Minibinder design against an RCK N-terminal domain-containing protein

The target is an RCK N-terminal domain-containing protein from an unclassified Butyrivibrio, or possibly one domain of it: MDKYDKIINWIYDGSKICTYGWGYLGKKLYVEIPQMFGVKADYICDGDDKKVDEISIDGITPIHKDKLLNMKERTVVFILVDDPYDLQIEQSLKVNEYLLTVSLRELAQMNQIIKAFYGDEIYDLYLNLKDGRE

The starting design is a 93-residue minibinder: MTRRQIKKLVERLIKILEEVIEYAEKHKMSSRFIDLMERYLEQLEDILEGIDDDDPDDDDVDDEIRDALLRIVDAIMVIIAFFGRRVFRRRNQ

Co-folded model of the target and the binder:
Amino acid sequence: MDKYDKIINWIYDGSKICTYGWGYLGKKLYVEIPQMFGVKADYICDGDDKKVDEISIDGITPIHKDKLLNMKERTVVFILVDDPYDLQIEQSLKVNEYLLTVSLRELAQMNQIIKAFYGDEIYDLYLNLKDGRE
Amino acid sequence: MTRRQIKKLVERLIKILEEVIEYAEKHKMSSRFIDLMERYLEQLEDILEGIDDDDPDDDDVDDEIRDALLRIVDAIMVIIAFFGRRVFRRRNQ
Repeated sequence: MDKYDKIINWIYDGSKICTYGWGYLGKKLYVEIPQMFGVKADYICDGDDKKVDEISIDGITPIHKDKLLNMKERTVVFILVDDPYDLQIEQSLKVNEYLLTVSLRELAQMNQIIKAFYGDEIYDLYLNLKDGRE
Repeated sequence: MTRRQIKKLVERLIKILEEVIEYAEKHKMSSRFIDLMERYLEQLEDILEGIDDDDPDDDDVDDEIRDALLRIVDAIMVIIAFFGRRVFRRRNQ
């Protein structure tokens, strides 16, 4: 099964949703990235326990990395940390088979995937639509 | 961006989402995902109808129609990218 099919199936089959990272990108994107799939984060995680301890957001449970590493139910983890630390985080989470990671670098390839499979025109039209607002 | 360009984008997205839904149903993917795709498809179809009902001599599309598309287009582009390699109804010879 292709990783992208697996991600879709896990998200919509009722897996828990976690965002990993509570720096600039995590704070900026913890709503926006899951919302692209029509879901909300159940958990927010960071490798720094002090950052996790400071999180207070209704409807979201902050969790330490140890809890995530010992998760026993399917959890999709959006890694909201940029290059080069995202790869270290991805590898550290692979020890738990109940975790499925989605990185920002995987999401950032969307424009080239669209061009490859749907043609340049659809992506160009999309960009023109977005630019017309300025 | 002209009315004709916006219409073309909407028509392309409708066709691609129809293929995504067909693929998802065939492969028994999440019903919640399929429901979301059907909701996006309905919104695109409503937008297309609004474009067709507008004055054809006017190159500008109504701001309301443009805003409706802008609210959903980012999510749709992400989804079709995820399915690009598996929506094989493209002529892949």

The site is mostly helical. The target offers acidic D2 and D5, a nonpolar patch around I8, F37 and M110, and a stretch from I113 to K130 rich in aromatic and aliphatic side chains. The binder meets it mainly with helix 3, supported by helices 1 and 2. All structures and binding effects here come from computation, not measurement.

Round 1 makes the binder edits Y23Q, L36R and V73E, which are estimated to diminish binding relative to the starting design. Q23 gives up a hydrogen bond to target D5, while R36 settles against target Y12. E73 keeps target Y126 but loses L129, and its charge may suit those neighbours poorly. The starting design remains the current lead.

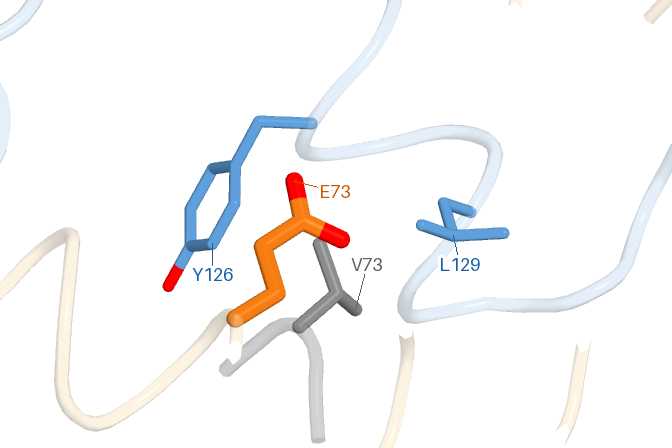
V73E beside target Y126 and L129, with the old side chain gray, the new one orange and target residues blue. Only one of the repeated predictions is pictured each time, with dashes for its possible hydrogen bonds; the discussion ignores those that don't recur across predictions.

For I16L, V73I and D74I in round 2, predicted binding is far lower, and no reliable binding position emerges. Isoleucine cannot supply D74's hydrogen bond to target Y126 or its salt bridge to K130, a plausible cost that cannot be separated from the other edits.

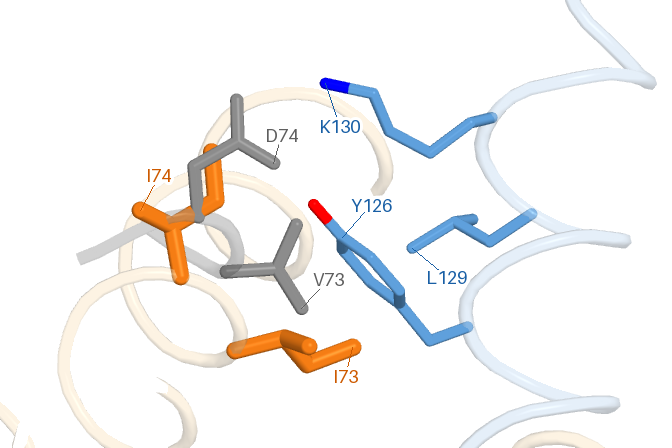
V73I and D74I laid onto the earlier design's pose, near target Y126, L129 and K130.

In round 3, F82Y, R86Q and R90I probably leave the binder holding the target less tightly. F82 lies against target Y4, I7, I8, F37 and L107, whereas Y82 reaches only Y4 and D5, suggesting that the nonpolar patch disfavors a hydroxyl. Q86 forfeits salt bridges to target D2 and D5, and position 90 stays clear of the interface.

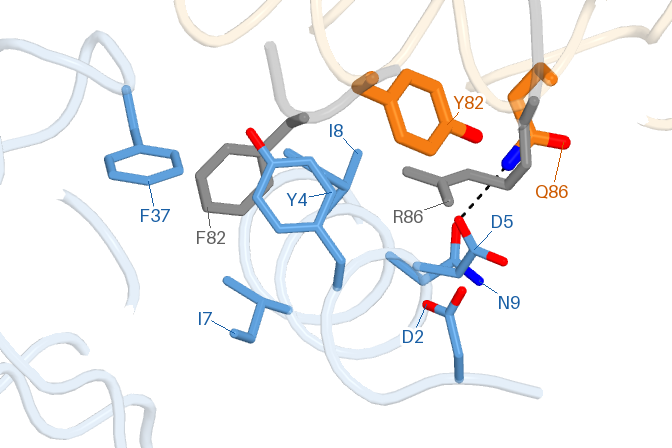
F82Y and R86Q among target D2, Y4, D5, I7, I8 and F37.

Round 4 tries Y23Q, A75G and F82V, with probably no real difference in predicted affinity. Q23 again loses target D5, G75 only grazes the target, and V82 retains just Y4 and I8. The binder shifts, and a new backbone hydrogen bond from its M77 to target Y118 may compensate. The edits are not kept.

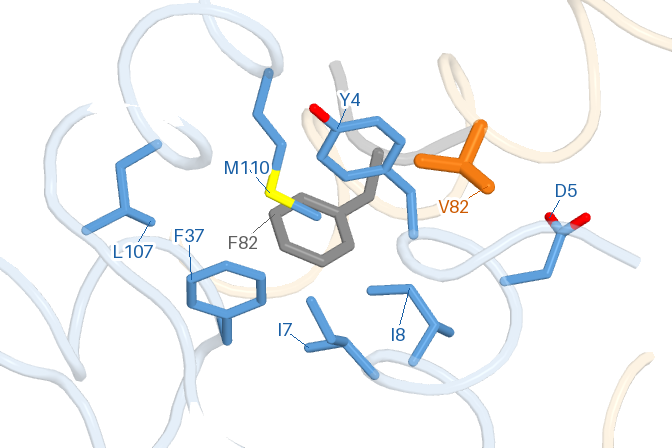
F82V with target Y4, I7, I8, F37, L107 and M110.

With R12L, F33R and A81I in round 5, binding is expected to fall sharply, and the binder cannot be placed with confidence. The edits remove R12's hydrogen bond to the target Y118 backbone and put a charge where F33 meets target I8 and Y12. Isoleucine may also be too bulky for A81's place against target M110 and I114.

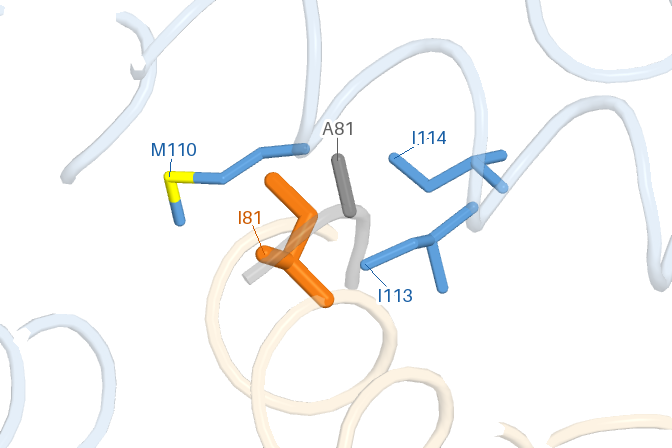
A81I beside target M110, I113 and I114.

Round 6 brings M1R, R12W and V78R, and the modelled interface is likely worse than the current lead's. R1 lets go of target L125, N128 and L129, while W12 trades a hydrogen bond for contact with target Y118 and I122. R78 keeps target M36 but loses F37 and M110, perhaps because that surface offers nothing to a charge.

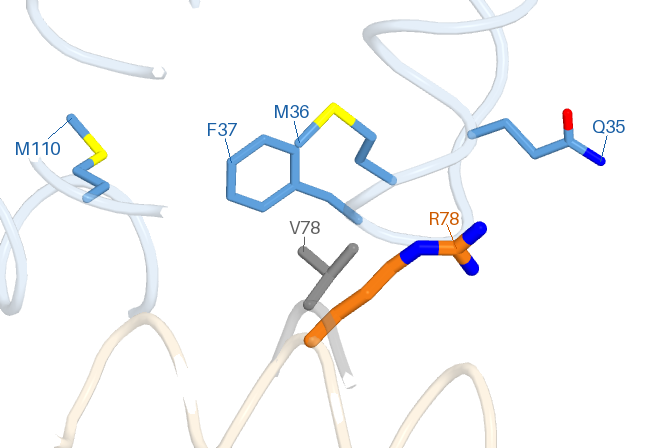
V78R near target Q35, M36, F37 and M110.

In round 7, R66Q, F83L and R85P are estimated to boost binding greatly. Q66 rests on target L129 and R133, where arginine only brushed L129 and may have been repelled by R133. L83 moves from target I8 to D5, and P85 adds target I113 to F117, plausibly a good setting for its compact nonpolar ring. These helix 3 edits share the credit and form the new current lead.

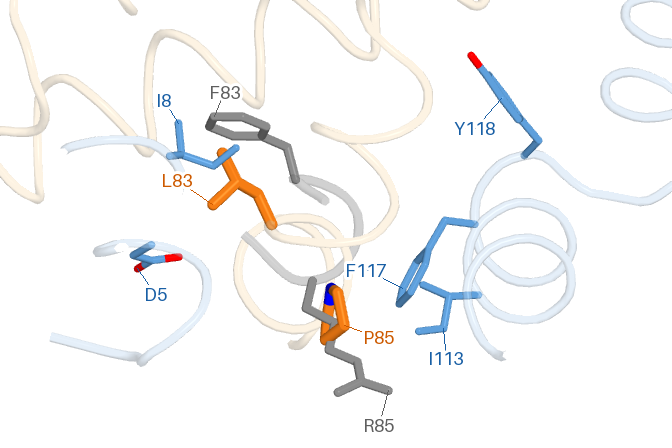
F83L and R85P with target D5, I8, I113, F117 and Y118.

For K8L, I16Y and M29Q in round 8, predicted binding is lower. L8 swaps a salt bridge with target E121 for contact with L125, and Y16 adds target F117 to Y118. In the binder's loop, Q29 largely loses methionine's hold on target D5, I8 and N9, which may outweigh those additions.

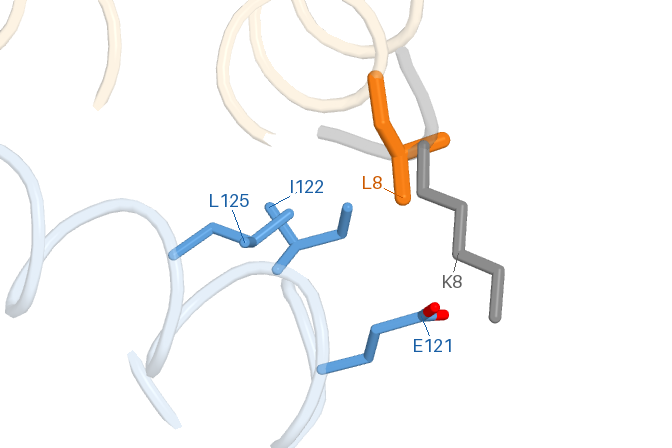
K8L beside target E121, I122 and L125.

Round 9's Q5A, Y23M and R32L probably leave the binder attached far less tightly, with no dependable placement. In the current lead, these positions touch target L125, D5 and Y12 respectively. Methionine cannot make Y23's hydrogen bond, but round 4 tolerates that loss, so it is unlikely to be the whole explanation.

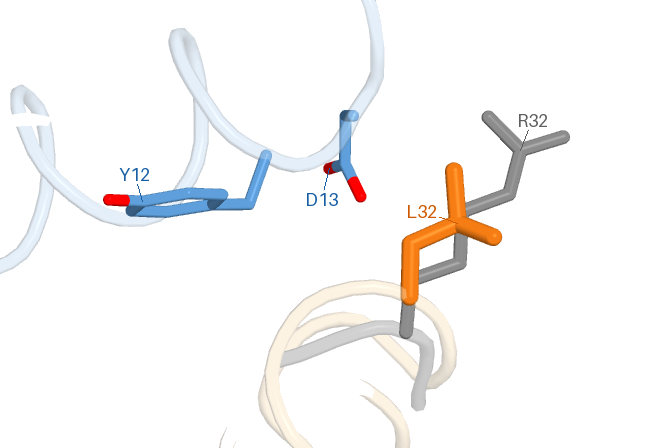
R32L near target Y12 and D13.

Round 10 tries L69A, I79L and G84V, and the prediction is a large loss in affinity. A69 hardly reaches target L129, although L79 gains contact with target Y12 and F37, and V84 with F117 and Y118. Shortening L69 or crowding the space at G84 may cost more than the added contacts return.

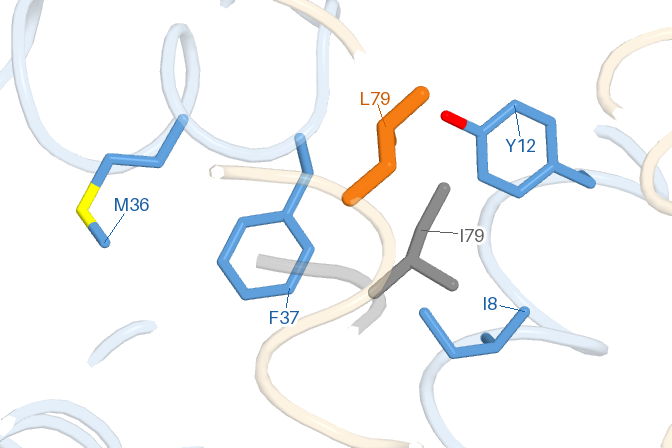
I79L among target I8, Y12, M36 and F37.

With E22D, E49A and R86N in round 11, binding is expected to stay level. Positions 22 and 49 make no lasting target contact. N86 replaces salt bridges to target D2 and D5 with hydrogen bonds, suggesting that a positive charge is optional here. The current lead stands.

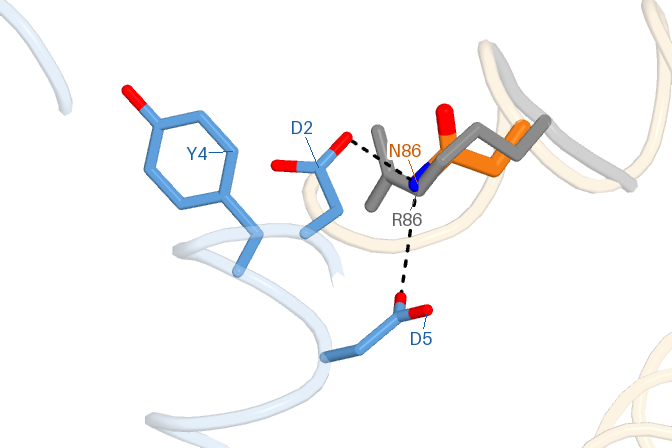
R86N beside target D2, Y4 and D5.

Round 12 brings K8T, H27M and F33L, and the modelled interface is likely better. Like leucine earlier, T8 exchanges target E121 for L125, so that salt bridge appears dispensable. M27 still only skims target M1, and L33 keeps target I8 and Y12. Binder S30 and R32 gain contacts with target D13, and I80 a backbone hydrogen bond to target Y118, so the benefit may be indirect. This becomes the current lead.

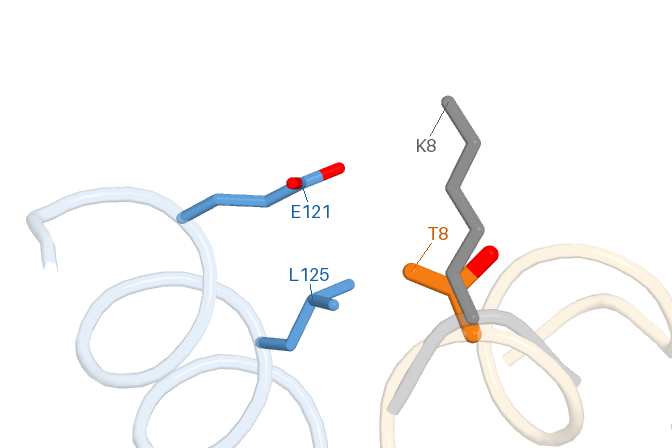
K8T with target E121 and L125.

In round 13, I6V, L9R and L83K probably leave binding far weaker, and no convincing complex is predicted. Position 6 is peripheral, but L9 lies against target I122 and L125, where a charge is presumably costly to bury. Any attraction between K83 and target D5 fails to rescue the variant.

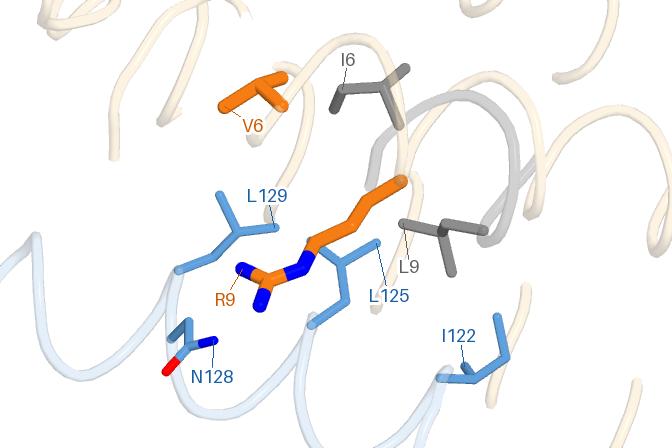
L9R and I6V near target I122, L125, N128 and L129.

Round 14 tries I76L, V78P and I80V, with little difference expected in affinity. Position 76 stays off the interface. P78 keeps only target F37, and V80 loses target I114 but preserves the backbone hydrogen bond to Y118. Some trimming seems tolerable here, though the edits are not carried forward.

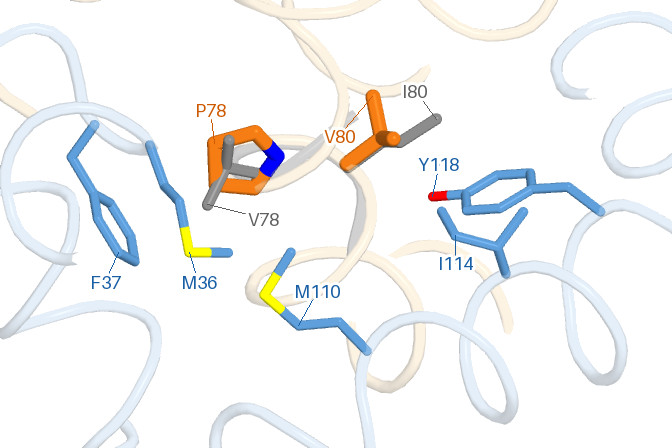
V78P and I80V with target M36, F37, M110, I114 and Y118.

With L70K, I79L and L83N in round 15, binding is expected to drop steeply. L70 spans target L129, K130 and R133, whereas K70 keeps only L129 and sits near positive R133, suggesting repulsion. L79 still meets target Y12, N83 loses target D5, and the binder shifts.

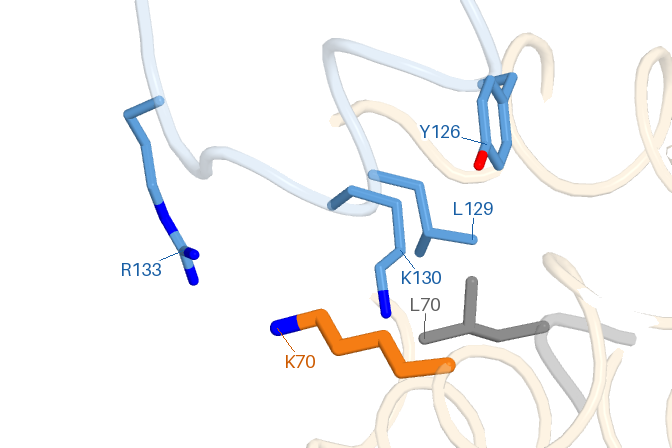
L70K beside target Y126, L129, K130 and R133.

Round 16 brings D63M, D74M and V78L, and the modelled interface is likely worse. Neither methionine holds on to the target, so D63's salt bridge to target R133 and D74's hydrogen bond to target Y126 disappear. L78 keeps valine's partners, making the lost polar contacts the likelier cause.

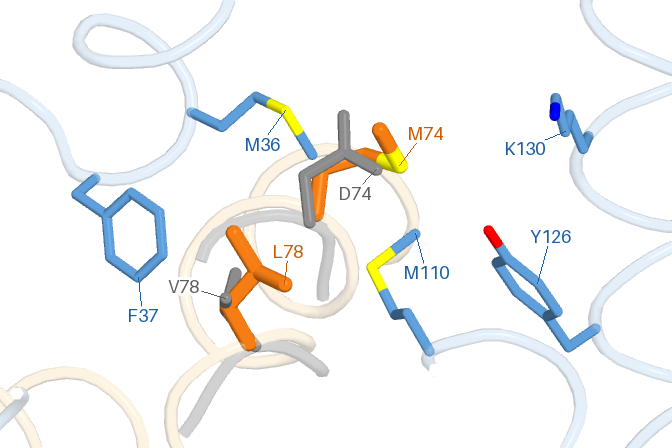
V78L and D74M with target M36, F37, M110, Y126 and K130.

In round 17, D57E, D59A and R86S are estimated to boost binding. Loop positions 57 and 59 have no stable target contact before or after. S86 trades salt bridges for hydrogen bonds to target D2 and D5, and binder R89 now pairs with D2. The small serine may make room for this, though the loop edits could contribute. All three edits are kept.

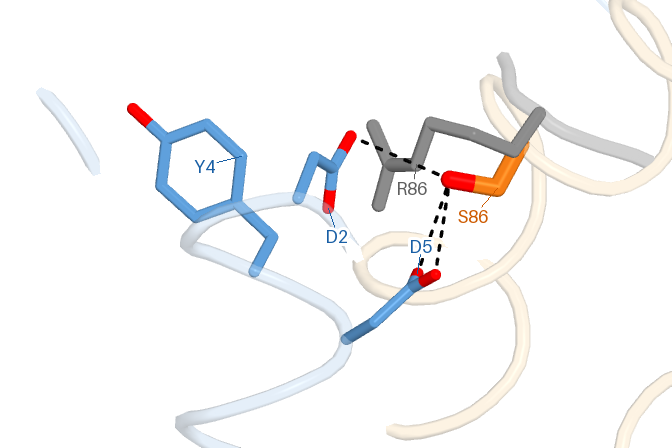
R86S beside target D2, Y4 and D5.

The round 17 design is the best overall, with a confidently modelled interface and far better predicted binding than the start. It carries K8T, H27M, F33L, D57E, D59A, R66Q, F83L, R85P and R86S: MTRRQIKTLVERLIKILEEVIEYAEKMKMSSRLIDLMERYLEQLEDILEGIDDDDPEDADVDDEIQDALLRIVDAIMVIIAFLGPSVFRRRNQ

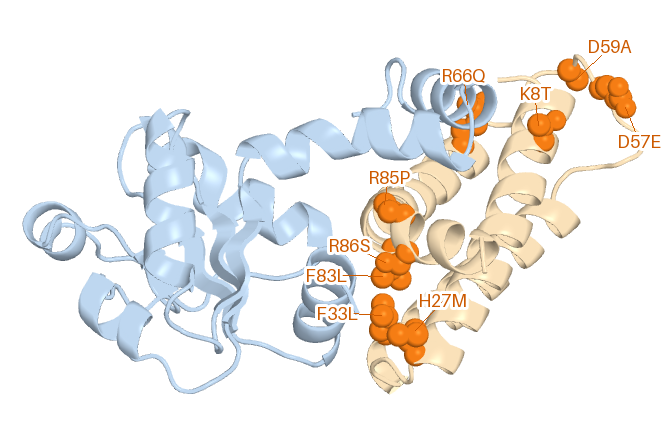
The final complex, with the target pale blue, the binder pale orange and side chains that differ from the start as orange spheres.

The predictions favor a nonpolar face on binder helix 3, with M77, V78, I80, A81 and F82 covering target I8, F37, M110, I114 and Y118. They favor Q66, L83 and P85 as a set, and leucines at binder 9, 69 and 70 against target I122, L125 and L129. Around that face they prefer matched polar groups: acids at binder 63 and 74 for target R133 and Y126, and a small hydrogen-bond donor at 86 for target D2 and D5. Variants fare worse with a charge at binder 9, 33, 70, 73 or 78, a tyrosine at 82, or extra bulk at 81 or 84. Because the edits come in groups, each single-position preference remains an inference.